# Fitting a Helical Minibinder to a Gemmiger Recombinase

A surface that mixes aromatic rings with charges and polar loops poses a double problem. A binder must cover the rings closely, yet supply partners for the polar groups it strips of water. The site considered here, on a recombinase family protein from Gemmiger, is such a surface.

Target sequence: MVEDKEKHLFFPRVWLYARTSTKDHDVVDWQLSELADWAAQEGYRVVGRSYDFASPKVIWCSGLSAMLHVVRRGEVDAVAVTWISSLGRTRKKLIKILATLQKHNVALITTEENLRYQLYLYGLDTVLVKHTMRKADERSCPTA

Starting minibinder, 78 residues: MDKAIKAFLEGFKNRKNTSPEDRIFYAHEPLFVLKVMYRRERRRGGGSEATRRRLRMLARMIEVMRRILRRLRRRLRQ

All structures and binding outcomes below are computed, and only experiments could confirm them.

The binder's second helix lies across the site. Its Phe25 and Glu29 meet the target loop around Ser21, while its Phe32 sits between target Trp30 and Trp83. The first helix reaches target Asp24, and the third rests against target Tyr120, Leu121 and Tyr122. Each round makes substitutions in the best binder so far, called the incumbent.

## Around the target's Ser21 loop

In round 1, due to p.Asp22Gln + p.Tyr26His, the predicted interaction is undermined. Both original residues address target Arg89 from helix 2, Asp22 through a salt bridge and Tyr26 through a hydrogen bond. The variant cannot be placed reliably, so lost charge and shorter reach are only plausible explanations. The starting design remains the incumbent.

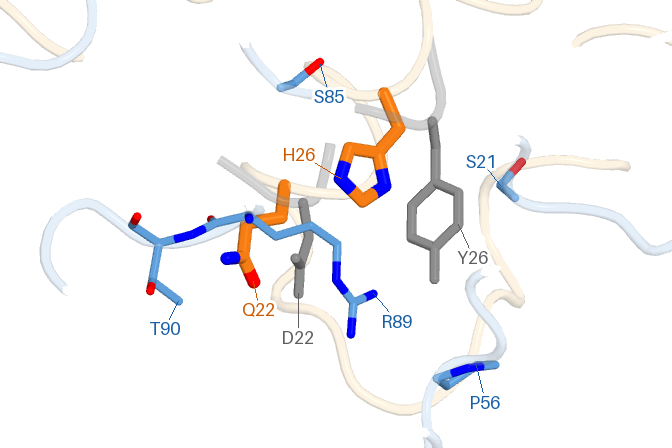
The p.Asp22Gln + p.Tyr26His variant is overlaid on the earlier pose, with old side chains gray, new ones orange, and target residues including Ser21 and Arg89 blue. Each close-up shows one of several predicted models, with close polar atoms joined by dashes; the text counts only contacts that most of the models share.

In round 2, the p.Lys16Met + p.Glu29Gln + p.Arg77Trp change seems to hurt predicted binding. Binder Glu29 originally hydrogen-bonds to target Thr20, Ser21 and Thr22, and binder Arg77 to the backbone of target Tyr120; Lys16, in a binder loop, has no lasting contact. No dependable arrangement emerges for the variant, which is dropped. Disturbing either polar attachment could be responsible.

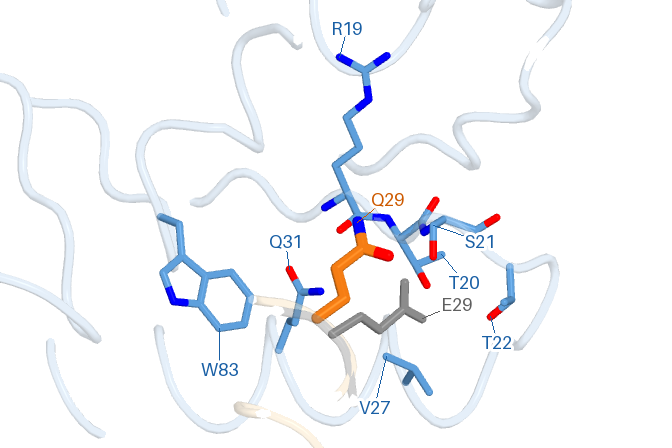
The p.Glu29Gln substitution is overlaid on the earlier pose beside target Thr20, Ser21 and Thr22.

## Along the target's Trp30 helix

Round 3 brings p.Ala4His + p.Val36His, which improves predicted affinity for the target. In helix 1, His4 reaches target Trp30, where alanine made no steady contact. In helix 2, His36 keeps valine's contact with that ring and adds a hydrogen bond to target Glu34. A flat, polar imidazole plausibly suits an aromatic patch bordered by acids, although neither substitution can be credited alone. Both carry forward.

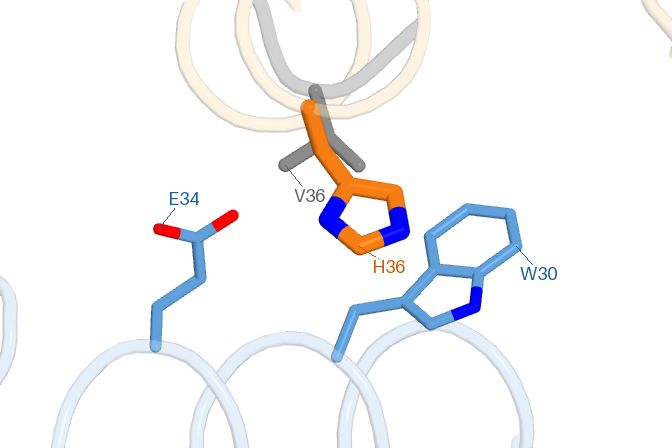
The p.Val36His substitution is shown with target Trp30 and Glu34.

Following p.Ile24Val + p.Phe32Met in round 4, the target is expected to be bound far worse than by the incumbent. Binder Ile24 has no persistent partner, whereas Phe32 fits against target Trp30, Gln31, Glu34, Thr82 and Glu112. Losing that broad, rigid ring is the likelier cause, though the variant's placement is uncertain. Neither substitution is kept.

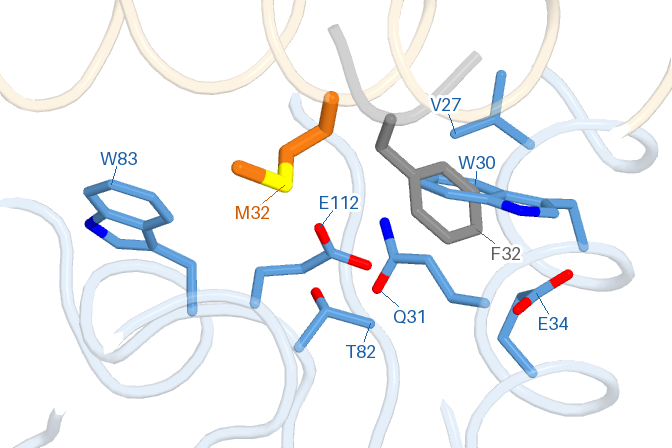
The p.Phe32Met substitution appears among target Trp30, Gln31, Glu34 and Trp83.

In round 5, due to p.His36Tyr + p.Arg73Asp, the modelled interaction is severely undermined. Binder Arg73, in helix 3, forms a salt bridge with target Glu113, so aspartate would bring like charges together. Tyrosine might also crowd the space His36 occupies beside target Trp30 and Glu34. Without a trustworthy structure these remain inferences, and the incumbent stands.

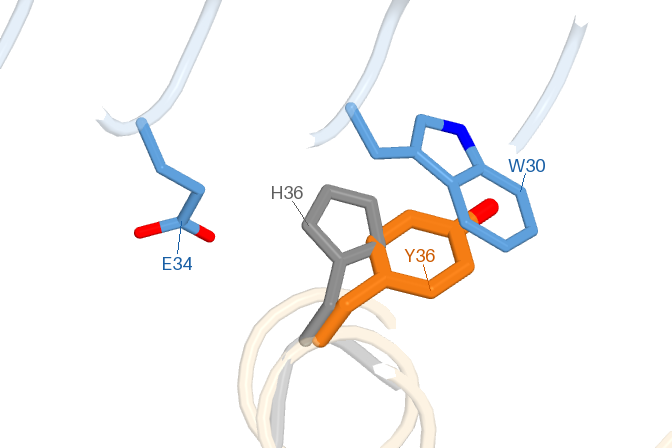
The p.His36Tyr substitution is overlaid on the earlier pose near target Trp30 and Glu34.

## Target Trp83 and the edges of the site

In round 6, the p.His28Gln change seems to help predicted binding. At this helix 2 position, the incumbent's histidine lies against target Trp83. Glutamine preserves that contact and hydrogen-bonds to target Ser85, as histidine did in the starting design. Its flexible amide may meet the hydroxyl more easily. Gln28 is retained.

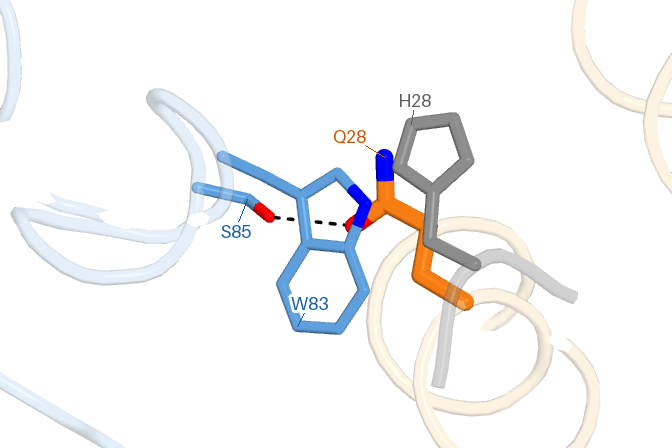
The p.His28Gln substitution is shown with target Trp83 and Ser85.

Round 7 brings p.His4Asn, which weakens predicted affinity. Binder His4 rests against target Asp26 and Trp30, while asparagine only grazes target Asp24 and Val27. The smaller amide apparently cannot replace a ring against the tryptophan, suggesting that His4 contributes to the gain in round 3. Histidine stays.

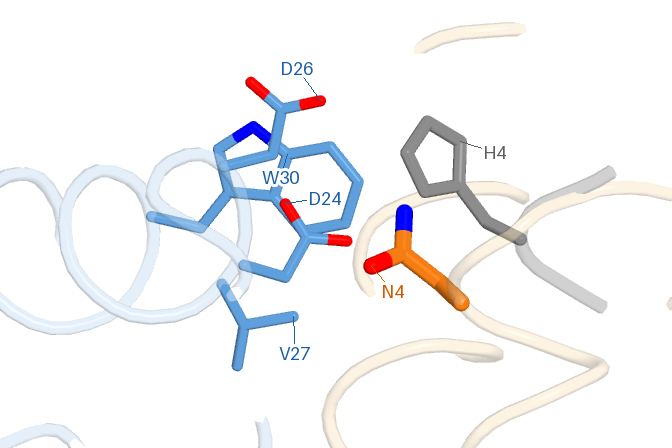
The p.His4Asn substitution appears near target Asp24, Asp26, Val27 and Trp30.

Following p.Ile24Leu + p.Met65Phe + p.Arg73Lys in round 8, the target is predicted to be bound better than by the incumbent. Binder Leu24 reaches target Tyr122, which isoleucine did not. Lys73 conserves the salt bridge to target Glu113 and the packing against Tyr117 and Leu121. Position 65, in helix 3, stays out of contact. The new leucine contact may explain the gain, but it is not tested alone. All three carry forward.

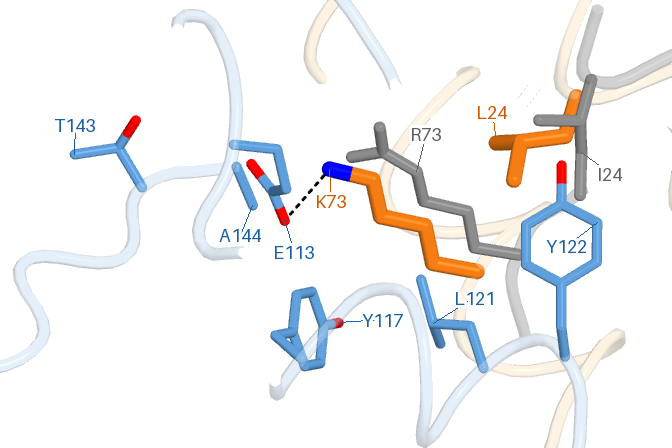
The p.Ile24Leu + p.Arg73Lys substitutions are shown with target Glu113, Tyr117, Leu121 and Tyr122.

In round 9, due to p.Phe8Ala, the computed interaction is reinforced. The helix 1 phenylalanine leans on target Thr22 and Val27, whereas alanine merely brushes Thr22. Elsewhere, binder Glu29 regains a hydrogen bond to target Thr22, and binder Phe32 and Met37 gain contact with target Val27 and Trp30, respectively. Removing bulk may let helix 2 settle differently, even though its Val33 leaves target Trp30 and its His36 loses the bond to Glu34. Ala8 is retained.

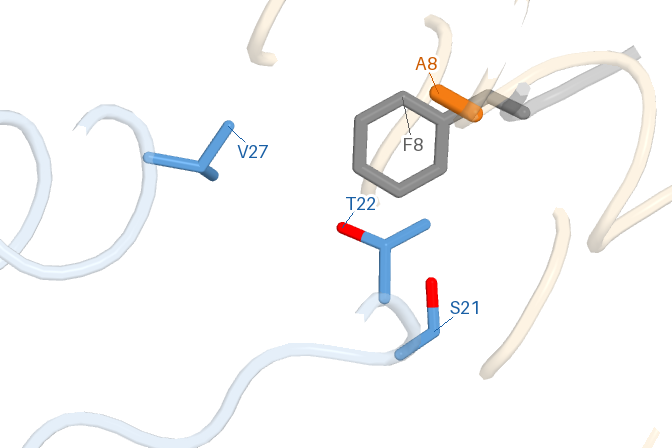
The p.Phe8Ala substitution appears beside target Ser21, Thr22 and Val27.

## The face of the binder's central helix

In round 10, the p.Phe25Leu change seems to hurt predicted binding badly. Binder Phe25 spans target Ser21, Ala54, Ser85 and Arg89; leucine only skims the last two. Binder Glu29 also loses its hold on target Thr22 and Val27. Hydrophobicity alone appears insufficient without the ring's reach and flat face, and Phe25 stays.

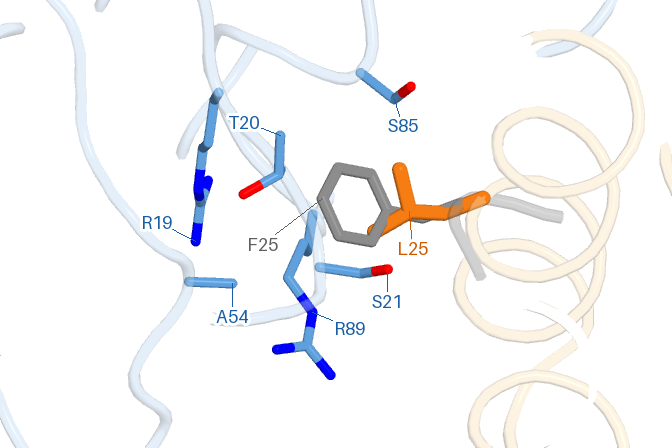
The p.Phe25Leu substitution is shown among target Ser21, Ala54, Ser85 and Arg89.

Round 11 brings p.Phe32Gln, which lowers predicted affinity. Glutamine hydrogen-bonds to target Gln31 but gives up the ring's packing across the target, including Val27, Trp30, Thr82 and Trp83. A polar bond probably cannot repay the loss of so much buried nonpolar surface, a reading consistent with round 4. The incumbent keeps Phe32.

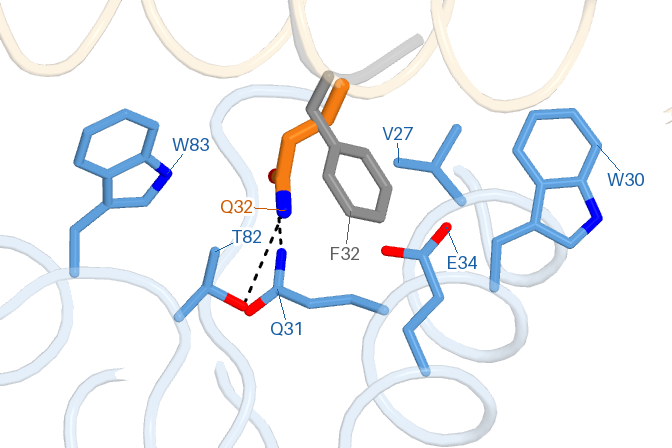
The p.Phe32Gln substitution appears among target Val27, Trp30, Gln31 and Trp83.

Following p.Ala8Ile + p.Phe25Asp + p.Gln28Met in round 12, binding is expected to be far worse than the incumbent's. Binder Asp25 trades aromatic packing for hydrogen bonds to target Ser85 and Tyr122. Met28 still touches target Trp83 but loses the bond to Ser85, and binder Ile8 finds no stable partner. Round 10 makes the missing ring a strong suspect, although the effects are mixed here. All three are discarded.

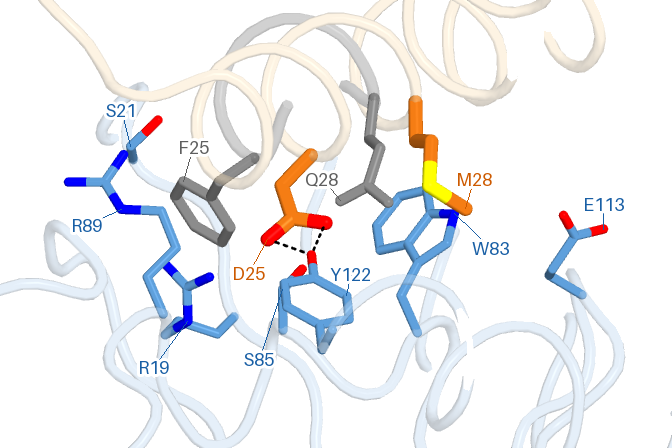
The p.Phe25Asp + p.Gln28Met substitutions are shown with target Trp83, Ser85, Arg89 and Tyr122.

In round 13, due to p.Arg15His + p.Glu29Asn + p.Val33Asn, the predicted interaction is greatly undermined. Binder Asn29 still bonds to target Ser21 and adds the Arg19 backbone, but lacks glutamate's contacts with Thr22 and Val27. Binder Asn33 meets target Trp30 instead of Val27, and His15, in helix 1, loses a faint contact with target Pro56. Uncovering Val27 and shortening the side chain at the loop may both be costly. The incumbent is unchanged.

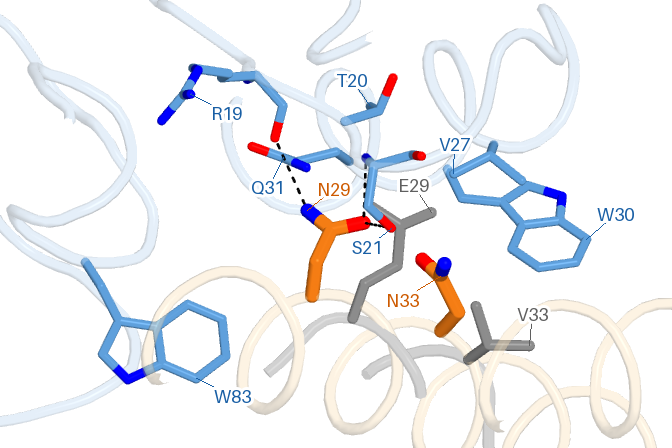
The p.Glu29Asn + p.Val33Asn substitutions appear with target Arg19, Ser21, Val27 and Trp30.

## The flanking helices and the loop's rim

In round 14, the p.Gly11Ala + p.Arg71Glu + p.Leu76Val change seems to help modelled binding. In helix 1, Ala11 makes a light new contact with target Ser21 and Thr22, while binder Phe25 and Glu29 pack more extensively along that stretch. In helix 3, Val76 keeps leucine's contacts with target Leu121 and Tyr122, and position 71 remains uninvolved. Alanine may steady its helix, but the credit cannot be divided. All three carry forward.

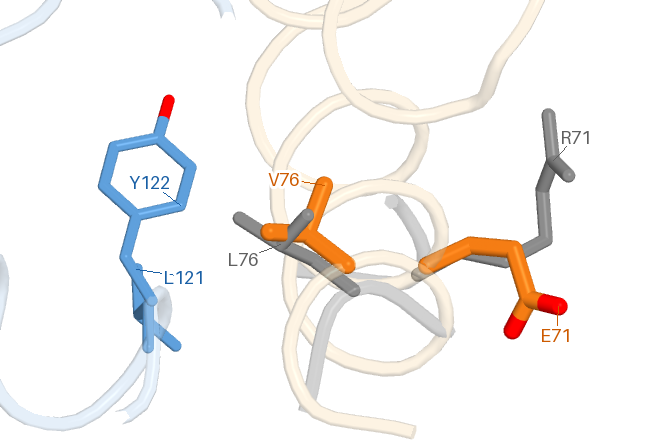
The p.Arg71Glu + p.Leu76Val substitutions are shown with target Leu121 and Tyr122.

Round 15 brings p.Leu58Ala, which leaves predicted affinity about as it is. Neither side chain at this helix 3 position engages the target steadily, which fits the neutral result. The incumbent retains Leu58.

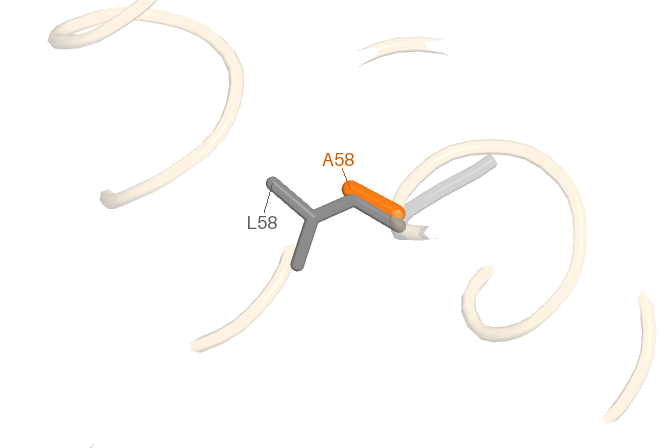
The p.Leu58Ala substitution has no target residue near enough to be drawn.

Following p.Tyr26Trp in round 16, the target is predicted to be bound worse than by the incumbent. Either ring touches target Ser21, so the local contacts do not explain the decline. Elsewhere, binder Phe25 loses target Arg19 and Thr20, and binder His4 switches its hydrogen bond from target Asp24 to Asp26. The larger indole may shift the binder. Tyr26 stays.

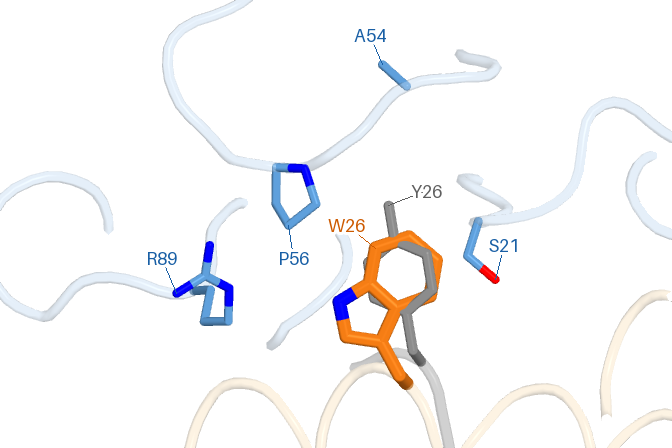
The p.Tyr26Trp substitution appears near target Ser21, Ala54, Pro56 and Arg89.

## The interface as a whole

The best design is the incumbent from round 14, predicted to bind far better than the start and modelled with a confident interface. It carries p.Ala4His + p.Phe8Ala + p.Gly11Ala + p.Ile24Leu + p.His28Gln + p.Val36His + p.Met65Phe + p.Arg71Glu + p.Arg73Lys + p.Leu76Val.

Final sequence: MDKHIKAALEAFKNRKNTSPEDRLFYAQEPLFVLKHMYRRERRRGGGSEATRRRLRMLARMIEVFRRILRELKRRVRQ

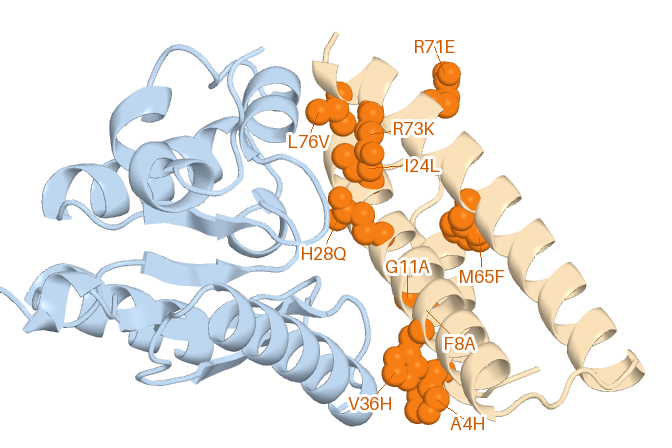
The final complex shows the target in pale blue and the binder in pale orange, with side chains that differ from the start as orange spheres.

The predictions favor a central helix bearing two phenylalanines: Phe25 between target Ser21 and Arg89, and Phe32 between target Trp30 and Trp83. Single substitutions also support binder Gln28 beside target Ser85, His4 against target Trp30, a small residue at binder position 8, and tyrosine over tryptophan at 26.

With less certainty, because the evidence comes from combined substitutions, they favor binder Glu29 for the polar loop, an acid at 22 for target Arg89, and a positive charge at 73 for target Glu113. Nonpolar side chains at binder positions 33 and 76 appear to suit target Val27 and Leu121, respectively.

They disfavor replacing either central ring with an aliphatic or polar side chain, even one that gains hydrogen bonds, and they warn against removing complementary charges or crowding the target's Ser21 loop.